An acidic surface poses an awkward problem for a binder: carboxylates are well solvated, and whatever covers them must make up for the water it displaces. The site considered here, on a YlxR domain-containing protein, spreads such groups across a strand, a helix and adjoining loops, with a few nonpolar side chains among them. The binder is a nanobody.

Target sequence: MAQKRKIPQRKCIVTNEMRPKKELIRIVRTKEGDVFVDETGKKNGRGAYLSKDREVIDKAEKTGALNRQFNAEIEPAIYEELRQIADGTKHAK

Starting nanobody: EVQLVESGGGLVKPGGSLRLSCAASGFTFKLYNLAWFRQAPGKEREFVSKINFGGNPRYADSVKGRFTISRDNAKNSLYLQMNSLRAEDTAVYYCARRPPRITESDYIWGQGTLVTVSS

Folding the sequences together gives this model.
Amino acid sequence: MAQKRKIPQRKCIVTNEMRPKKELIRIVRTKEGDVFVDETGKKNGRGAYLSKDREVIDKAEKTGALNRQFNAEIEPAIYEELRQIADGTKHAK
Amino acid sequence: EVQLVESGGGLVKPGGSLRLSCAASGFTFKLYNLAWFRQAPGKEREFVSKINFGGNPRYADSVKGRFTISRDNAKNSLYLQMNSLRAEDTAVYYCARRPPRITESDYIWGQGTLVTVSS
């Protein structure tokens, strides 16, 4: 039996559209309350997903979507990191 | 590259004061939460104080009321004012920032500055 695999899908919290996980960026709030961009998918914690799309990320920041999802203030550097991923830039500053 | 350079450590008598500085470069300082940790000889590195991007501080119970964290975004600098110093405050003090991605370490560290509190 050949193993058929489908890429897991998740909902983008801004667009409310289901998309393959590879088209999304995971943000995680850990038990300790820290918020990270989680490119590994392995970090334990409450996850939320955003499309790899600069306009979606800008809207998330403007509307406070992550703030509501995590019930937390979001370090502005998170949005810069998300934009870099969406733009295809891999340089960490 | 991201750099954090601590300064201001030294030898001080119990009850004395020191002000630590951390000069930051290579990133947009104002966008990040920042922290001080310390490591005494033979012990693990421990949390001292944290200040969020908006300037709101938090402190370990052991230093609350004696230490004051602050930041100056125009100078890309983080500070720790340490008053009423005690022998147990002897440690290497580290400036810390969150890394851009999850790694085994949750922080990027400076080289540290030694604080010795001794009679």

All structures and outcomes here are computed predictions, and real binding may differ. Numbering runs sequentially along each chain rather than by an antibody scheme. Each design modifies the best so far, called the working design.

At the outset, the binder's Leu31, Tyr32 and Asn33 in CDR1 and Phe53 in CDR2 gather around target Glu75 to Ala77, where the helix begins. Lys50 in CDR2 and Arg98 and Ile102 in CDR3 reach the target's strand.

## Design 1: two basic residues

K50N/R98N gives a predicted loss. Lys50 originally forms a salt bridge with target Asp34, and Arg98 with target Glu75 and Glu81. Short, neutral asparagines cannot form such ion pairs, which may be why no reliable complex emerges.

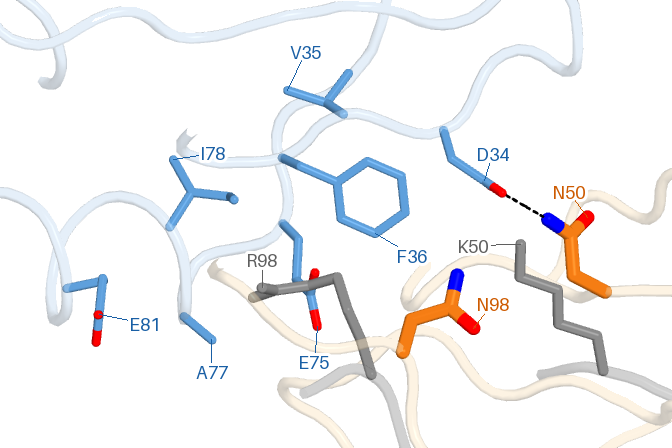
R98N and K50N near target Asp34, Glu75 and Glu81, with old side chains gray, new ones orange and target residues blue. In every panel, a dashed line is a polar contact in that particular model; the discussion ignores those that don't recur across predictions.

## Design 2: two aliphatic residues

L31E/I102L also brings a predicted loss. Leu31 normally rests on target Pro76 and Ala77, and Ile102 on target Phe36, Asp38 and Lys43. The variant's placement is uncertain, but an added carboxylate plausibly suits this acidic site poorly.

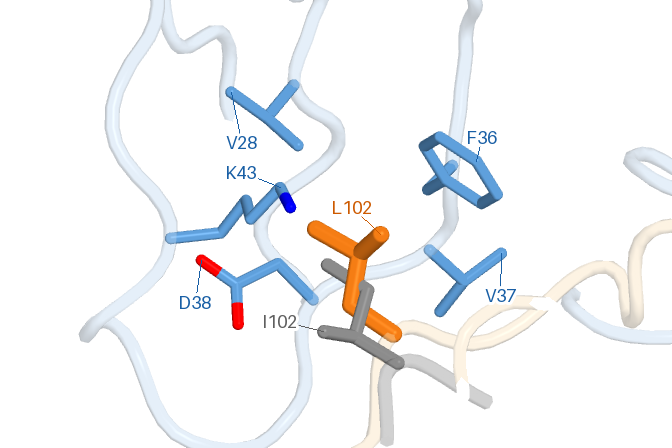
I102L beside target Phe36, Asp38 and Lys43.

## Design 3: positions 31, 102 and 103

For L31R/I102S/T103P, the prediction is a loss. The same two hydrophobic side chains become polar, while proline restricts the backbone where Thr103 has no lasting contact. Without a dependable pose, their effects cannot be separated.

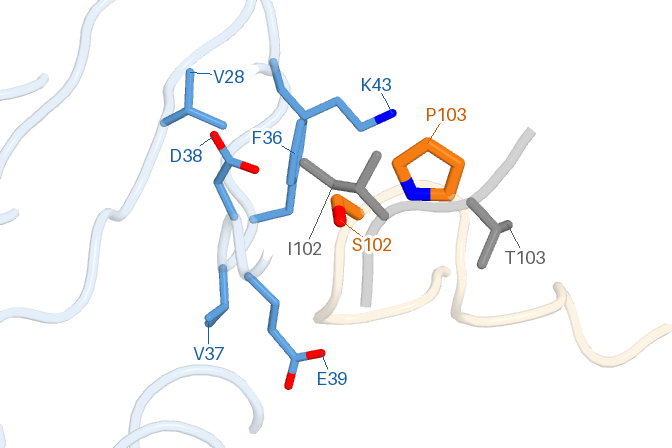
I102S and T103P near target Phe36, Asp38, Glu39 and Lys43.

## Design 4: positions 33 and 50

N33L/K50R registers a predicted loss. Asn33 lies against target Glu75 and hydrogen-bonds to it through the binder's backbone, so leucine would put hydrocarbon beside a carboxylate. Arginine keeps the charge facing target Asp34 but changes its reach. The new contacts are unresolved.

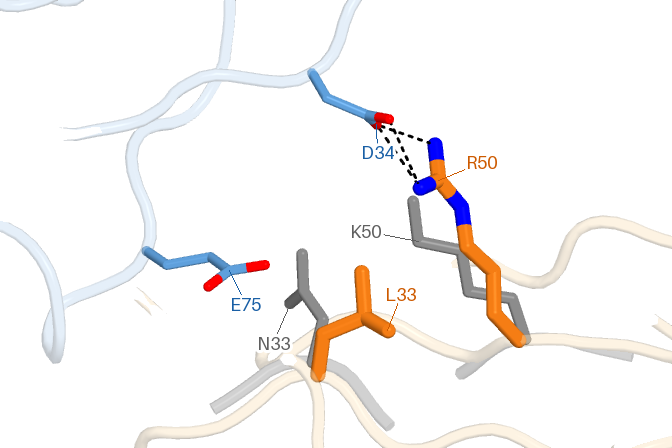
N33L and K50R with target Asp34 and Glu75.

## Design 5: the flanks of CDR3

A predicted loss follows R97S/D106L. Arg97 only grazes target Lys93, and Asp106 has no steady partner on the target, so contacts do not explain why this variant lacks a convincing pose.

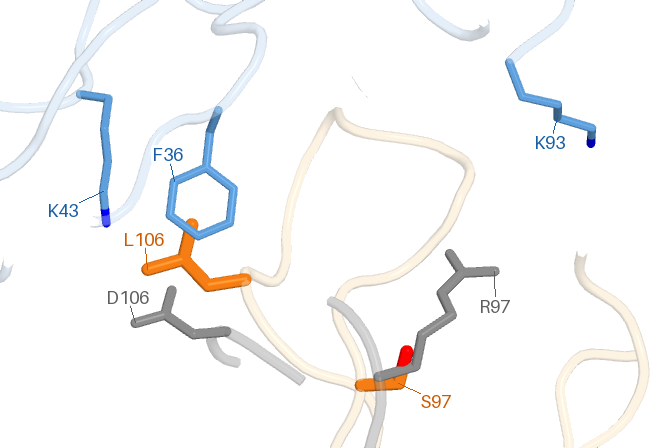
D106L and R97S with target Phe36, Lys43 and Lys93.

## Design 6: neighbours in CDR2

N52K/F53T leaves the prediction essentially unchanged. Lys52 turns a marginal contact with target Glu73 into a salt bridge, while the smaller Thr53 keeps target Pro76 but gives up Glu75. Binder Arg98 trades target Glu75 and Glu81 for Asp34. These shifts may offset one another, and the starting nanobody remains the working design.

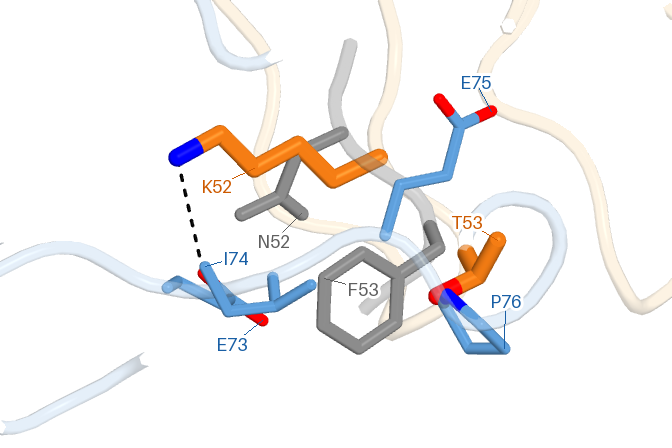
F53T and N52K beside target Glu73, Glu75 and Pro76.

## Design 7: along CDR3

P100V/I102S/D106L yields a predicted gain. Pro100 touches target Ala92, whereas Val100 packs against target Ile78 and Glu81 and forms a backbone hydrogen bond with Val37. Ser102 also pairs with that backbone and adds hydrogen bonds to target Asp38 and the Glu39 main chain. Leu106 makes no steady contact.

Valine has the amide hydrogen that proline lacks and favors extended conformations, so it may help CDR3 align with the target's strand. The other two substitutions appear in earlier losses, but with different partners, so credit cannot be assigned. All three enter the working design.

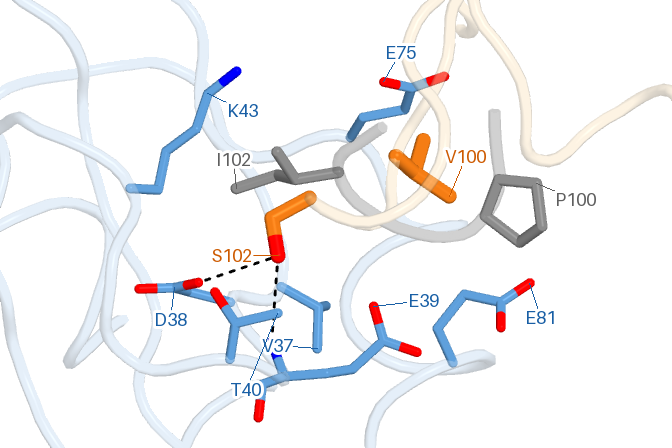
I102S and P100V near target Val37, Asp38, Glu39 and Glu81.

## Design 8: all three loops

Y32V/F53Y/S102Q produces a large predicted loss. In the working design, Tyr32 touches target Ala77 and hydrogen-bonds to Glu81, Phe53 covers target Glu73, Glu75 and Pro76, and Ser102 bonds to target Asp38. Reshaping all three patches leaves no trustworthy pose and no single culprit.

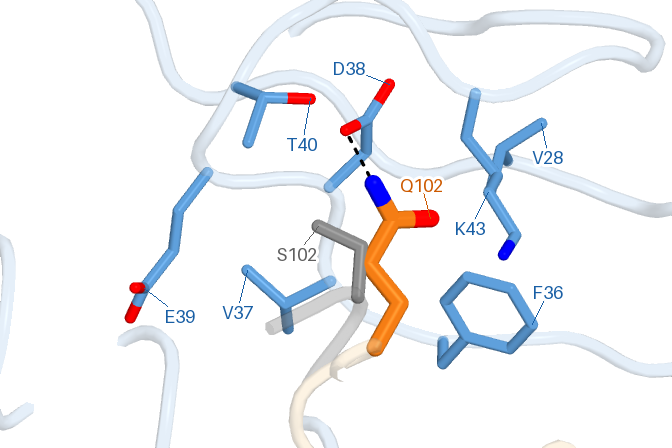
S102Q beside target Val37, Asp38, Glu39 and Lys43.

## Design 9: positions 31 and 103

With L31D/T103P comes a predicted loss. Asp31 keeps target Pro76 but loses leucine's packing against Ala77 and Glu80 and its backbone bond to Ala77, perhaps through repulsion from Glu80. Pro103 gives up the hydrogen bond that Thr103 now makes to target Glu39.

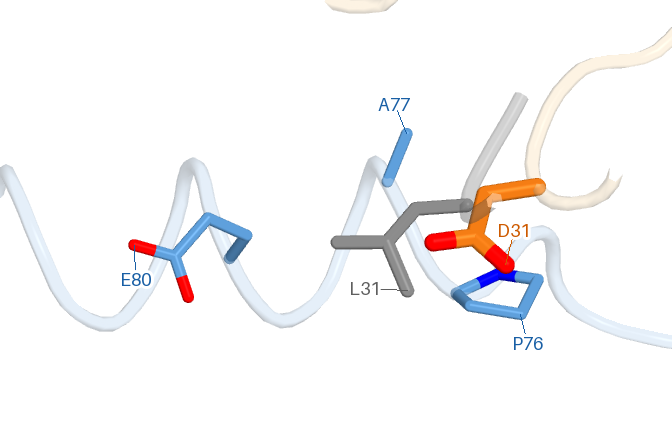
L31D with target Pro76, Ala77 and Glu80.

## Design 10: a ring and a charge

A large loss is predicted for F53L/R98S. It removes the ring covering target Glu73, Glu75 and Pro76, along with the arginine linking target Glu75 to the Val35 backbone. The variant cannot be placed reliably, and serine is probably too short to span that gap.

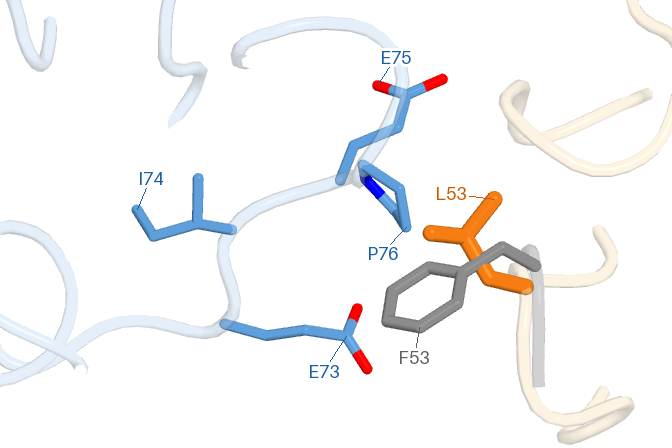
F53L, laid onto the working design's pose, near target Glu73 to Pro76.

## Design 11: positions 102 and 103

S102K/T103H results in a predicted loss. Lys102 keeps the backbone bond to target Val37 but loses serine's bond to Asp38 and brings a positive charge close to target Lys43, a likely penalty. His103 still bonds to target Glu39, while binder Arg98 shifts from target Val35 and Glu75 to Asp34.

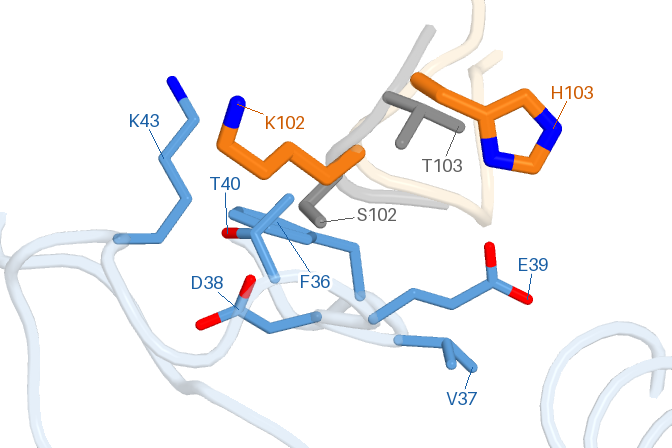
S102K and T103H near target Asp38, Glu39 and Lys43.

## Design 12: positions 99 and 102

P99I/S102W brings a predicted gain and becomes the working design. Trp102 lies against target Phe36 and Lys43, keeping the Val37 backbone bond but not serine's other hydrogen bonds. Ile99 has less contact with target Phe36 than proline has, yet binder Leu106 now reaches that ring and Val100 reaches target Ala77. Broader nonpolar packing may outweigh the lost polar contacts.

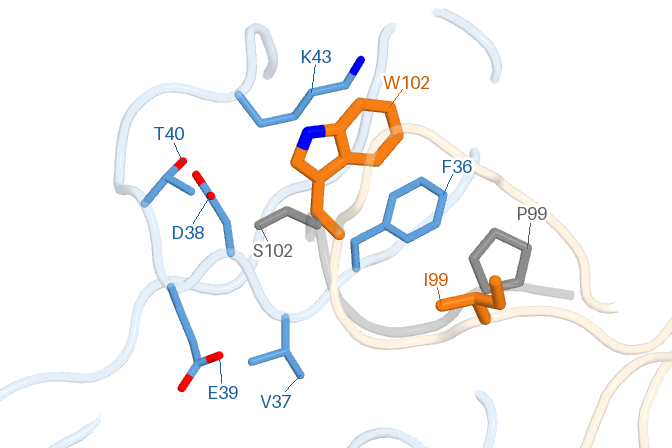
S102W and P99I with target Phe36, Val37 and Lys43.

## Design 13: two serines

Y32S/N56S incurs a large predicted loss. Tyr32 rests on target Ala77, whereas Asn56 merely brushes target Glu73. Removal of the aromatic ring is the likelier cause, though the variant has no reliable pose to confirm it.

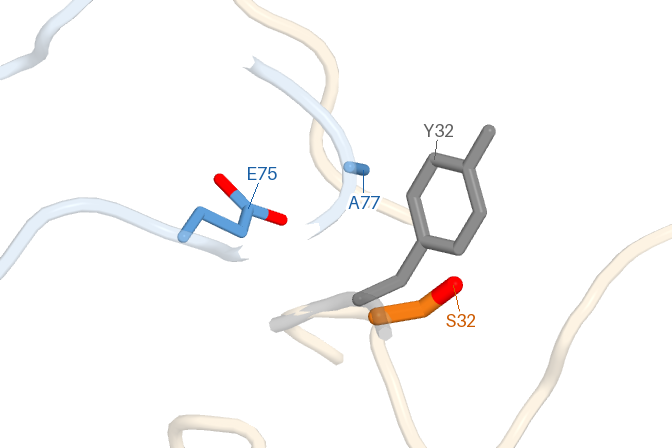
Y32S, overlaid on the working design's pose, beside target Glu75 and Ala77.

## Design 14: positions 32 and 106

The outcome of Y32W/L106N is a predicted loss. Trp32 keeps target Ala77 and adds Glu81, Asn106 still touches target Phe36, and binder Arg101 stops packing against target Glu39. These contacts explain little, although a polar amide may be a poorer partner than leucine for a phenyl ring.

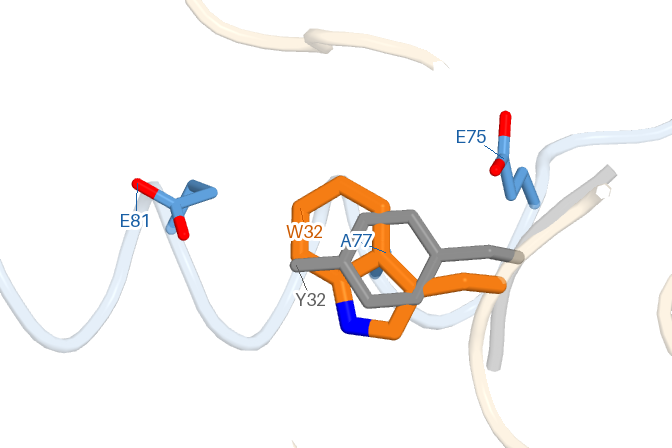
Y32W near target Glu75, Ala77 and Glu81.

## Design 15: positions 31, 52 and 98

L31D/N52H/R98Y leads to a large predicted loss. It replaces the leucine on target Pro76 and Ala77, the asparagine now hydrogen-bonded to target Glu73, and the arginine paired with target Glu75. No dependable complex results, plausibly in part because the binder becomes more negative against an acidic surface.

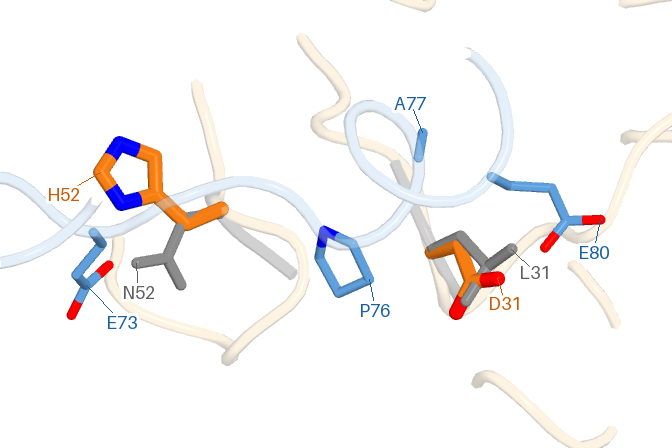
L31D and N52H, superposed on the working design's pose, with target Glu73, Pro76, Ala77 and Glu80.

## Design 16: positions 102 and 106

W102S/L106M gives a predicted gain, and both substitutions are carried forward. Ser102 retains tryptophan's contacts with target Phe36, Val37 and Lys43, regains the Asp38 hydrogen bond and adds another to the Val37 backbone. The longer, flexible Met106 reaches target Asp34 as well as Phe36. Together they seem to satisfy polar groups while keeping the ring covered, so the gain in design 12 need not have come from tryptophan.

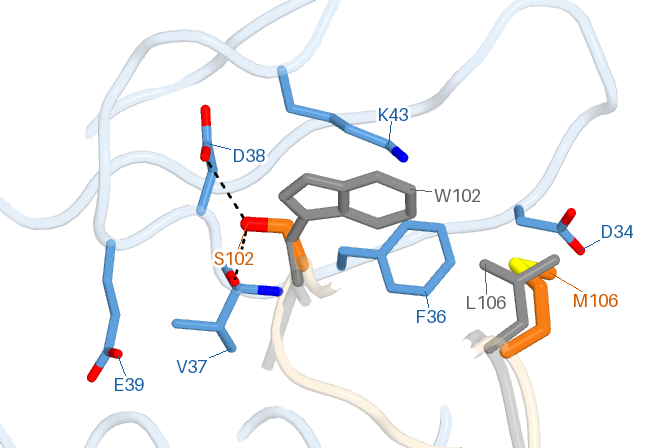
W102S and L106M with target Asp34, Phe36, Val37 and Asp38.

## Design 17: positions 101 and 102

R101S/S102R shows a predicted loss. Arg101 forms salt bridges with target Glu39 and Glu81 and a hydrogen bond with His91, whereas Ser101 only packs against Glu81. Arg102 replaces serine's hydrogen-bond network with a glancing contact at target Val37. Net charge is unchanged, which suggests that its placement matters.

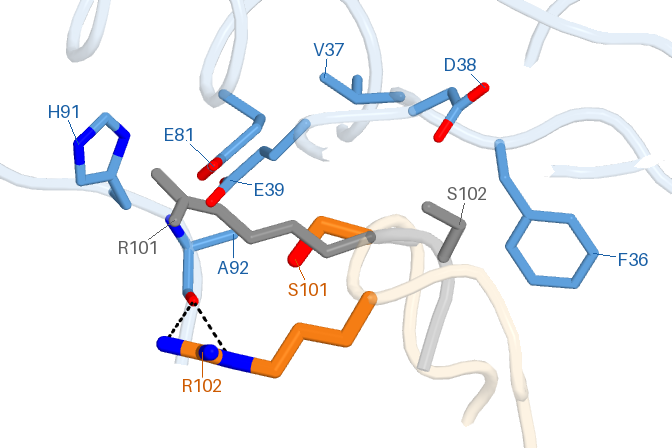
R101S and S102R near target Val37, Glu39, Glu81 and His91.

## Design 18: two arginines

For R98P/R101S, the predicted loss is large. Pro98 scarcely reaches target Glu75 and loses the bond to Val35. Ser101 hydrogen-bonds to target Glu39 and Glu81 but cannot balance their charge. Binder Ser102 also loses its bonds to target Val37, suggesting that the disturbance spreads along the loop.

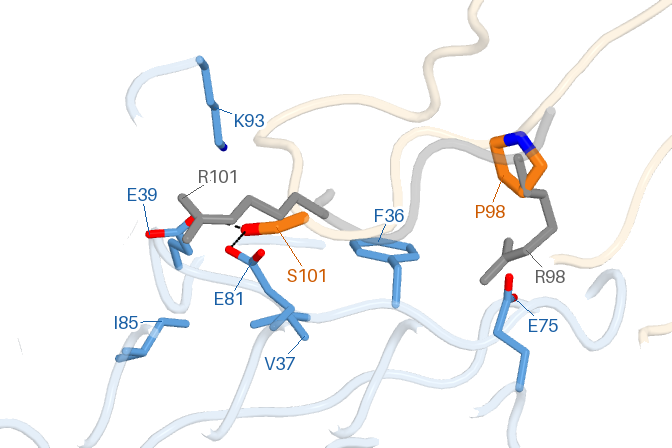
R101S and R98P with target Val37, Glu39, Glu75 and Glu81.

## What the target favors

The best overall is design 16, a large predicted gain over the start with a confidently modelled interface. It carries P99I/P100V/I102S/D106M, all in CDR3.

Final nanobody: EVQLVESGGGLVKPGGSLRLSCAASGFTFKLYNLAWFRQAPGKEREFVSKINFGGNPRYADSVKGRFTISRDNAKNSLYLQMNSLRAEDTAVYYCARRIVRSTESMYIWGQGTLVTVSS

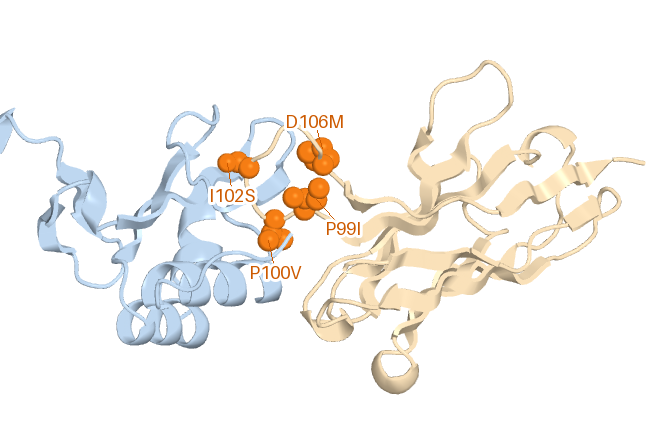
The final complex, with the target pale blue, the binder pale orange and side chains that differ from the start as orange spheres.

Every design changes several residues, so preferences at single positions are inferences. The predictions favor a CDR3 that pairs its backbone with target Val37, using a compact hydrophobic residue at binder position 100 and a small hydrogen-bonding one at 102, although tryptophan is also accommodated there. A flexible nonpolar side chain at 106 suits target Phe36. The binder's long cations meet the acids, Arg98 at target Glu75 and Arg101 between target Glu39 and Glu81. Around the start of the helix, the predictions favor the binder's aliphatic Leu31 and aromatic Tyr32 and Phe53, supported by hydrogen bonds from Asn33 and Asn52.

They disfavor removing either of those arginines, placing a charge at binder position 31, shrinking the side chain at 32, or putting a cation at 102 near target Lys43. Prolines from 98 to 100 and at 103 also appear best avoided, probably because the loop must adapt to the target's strand.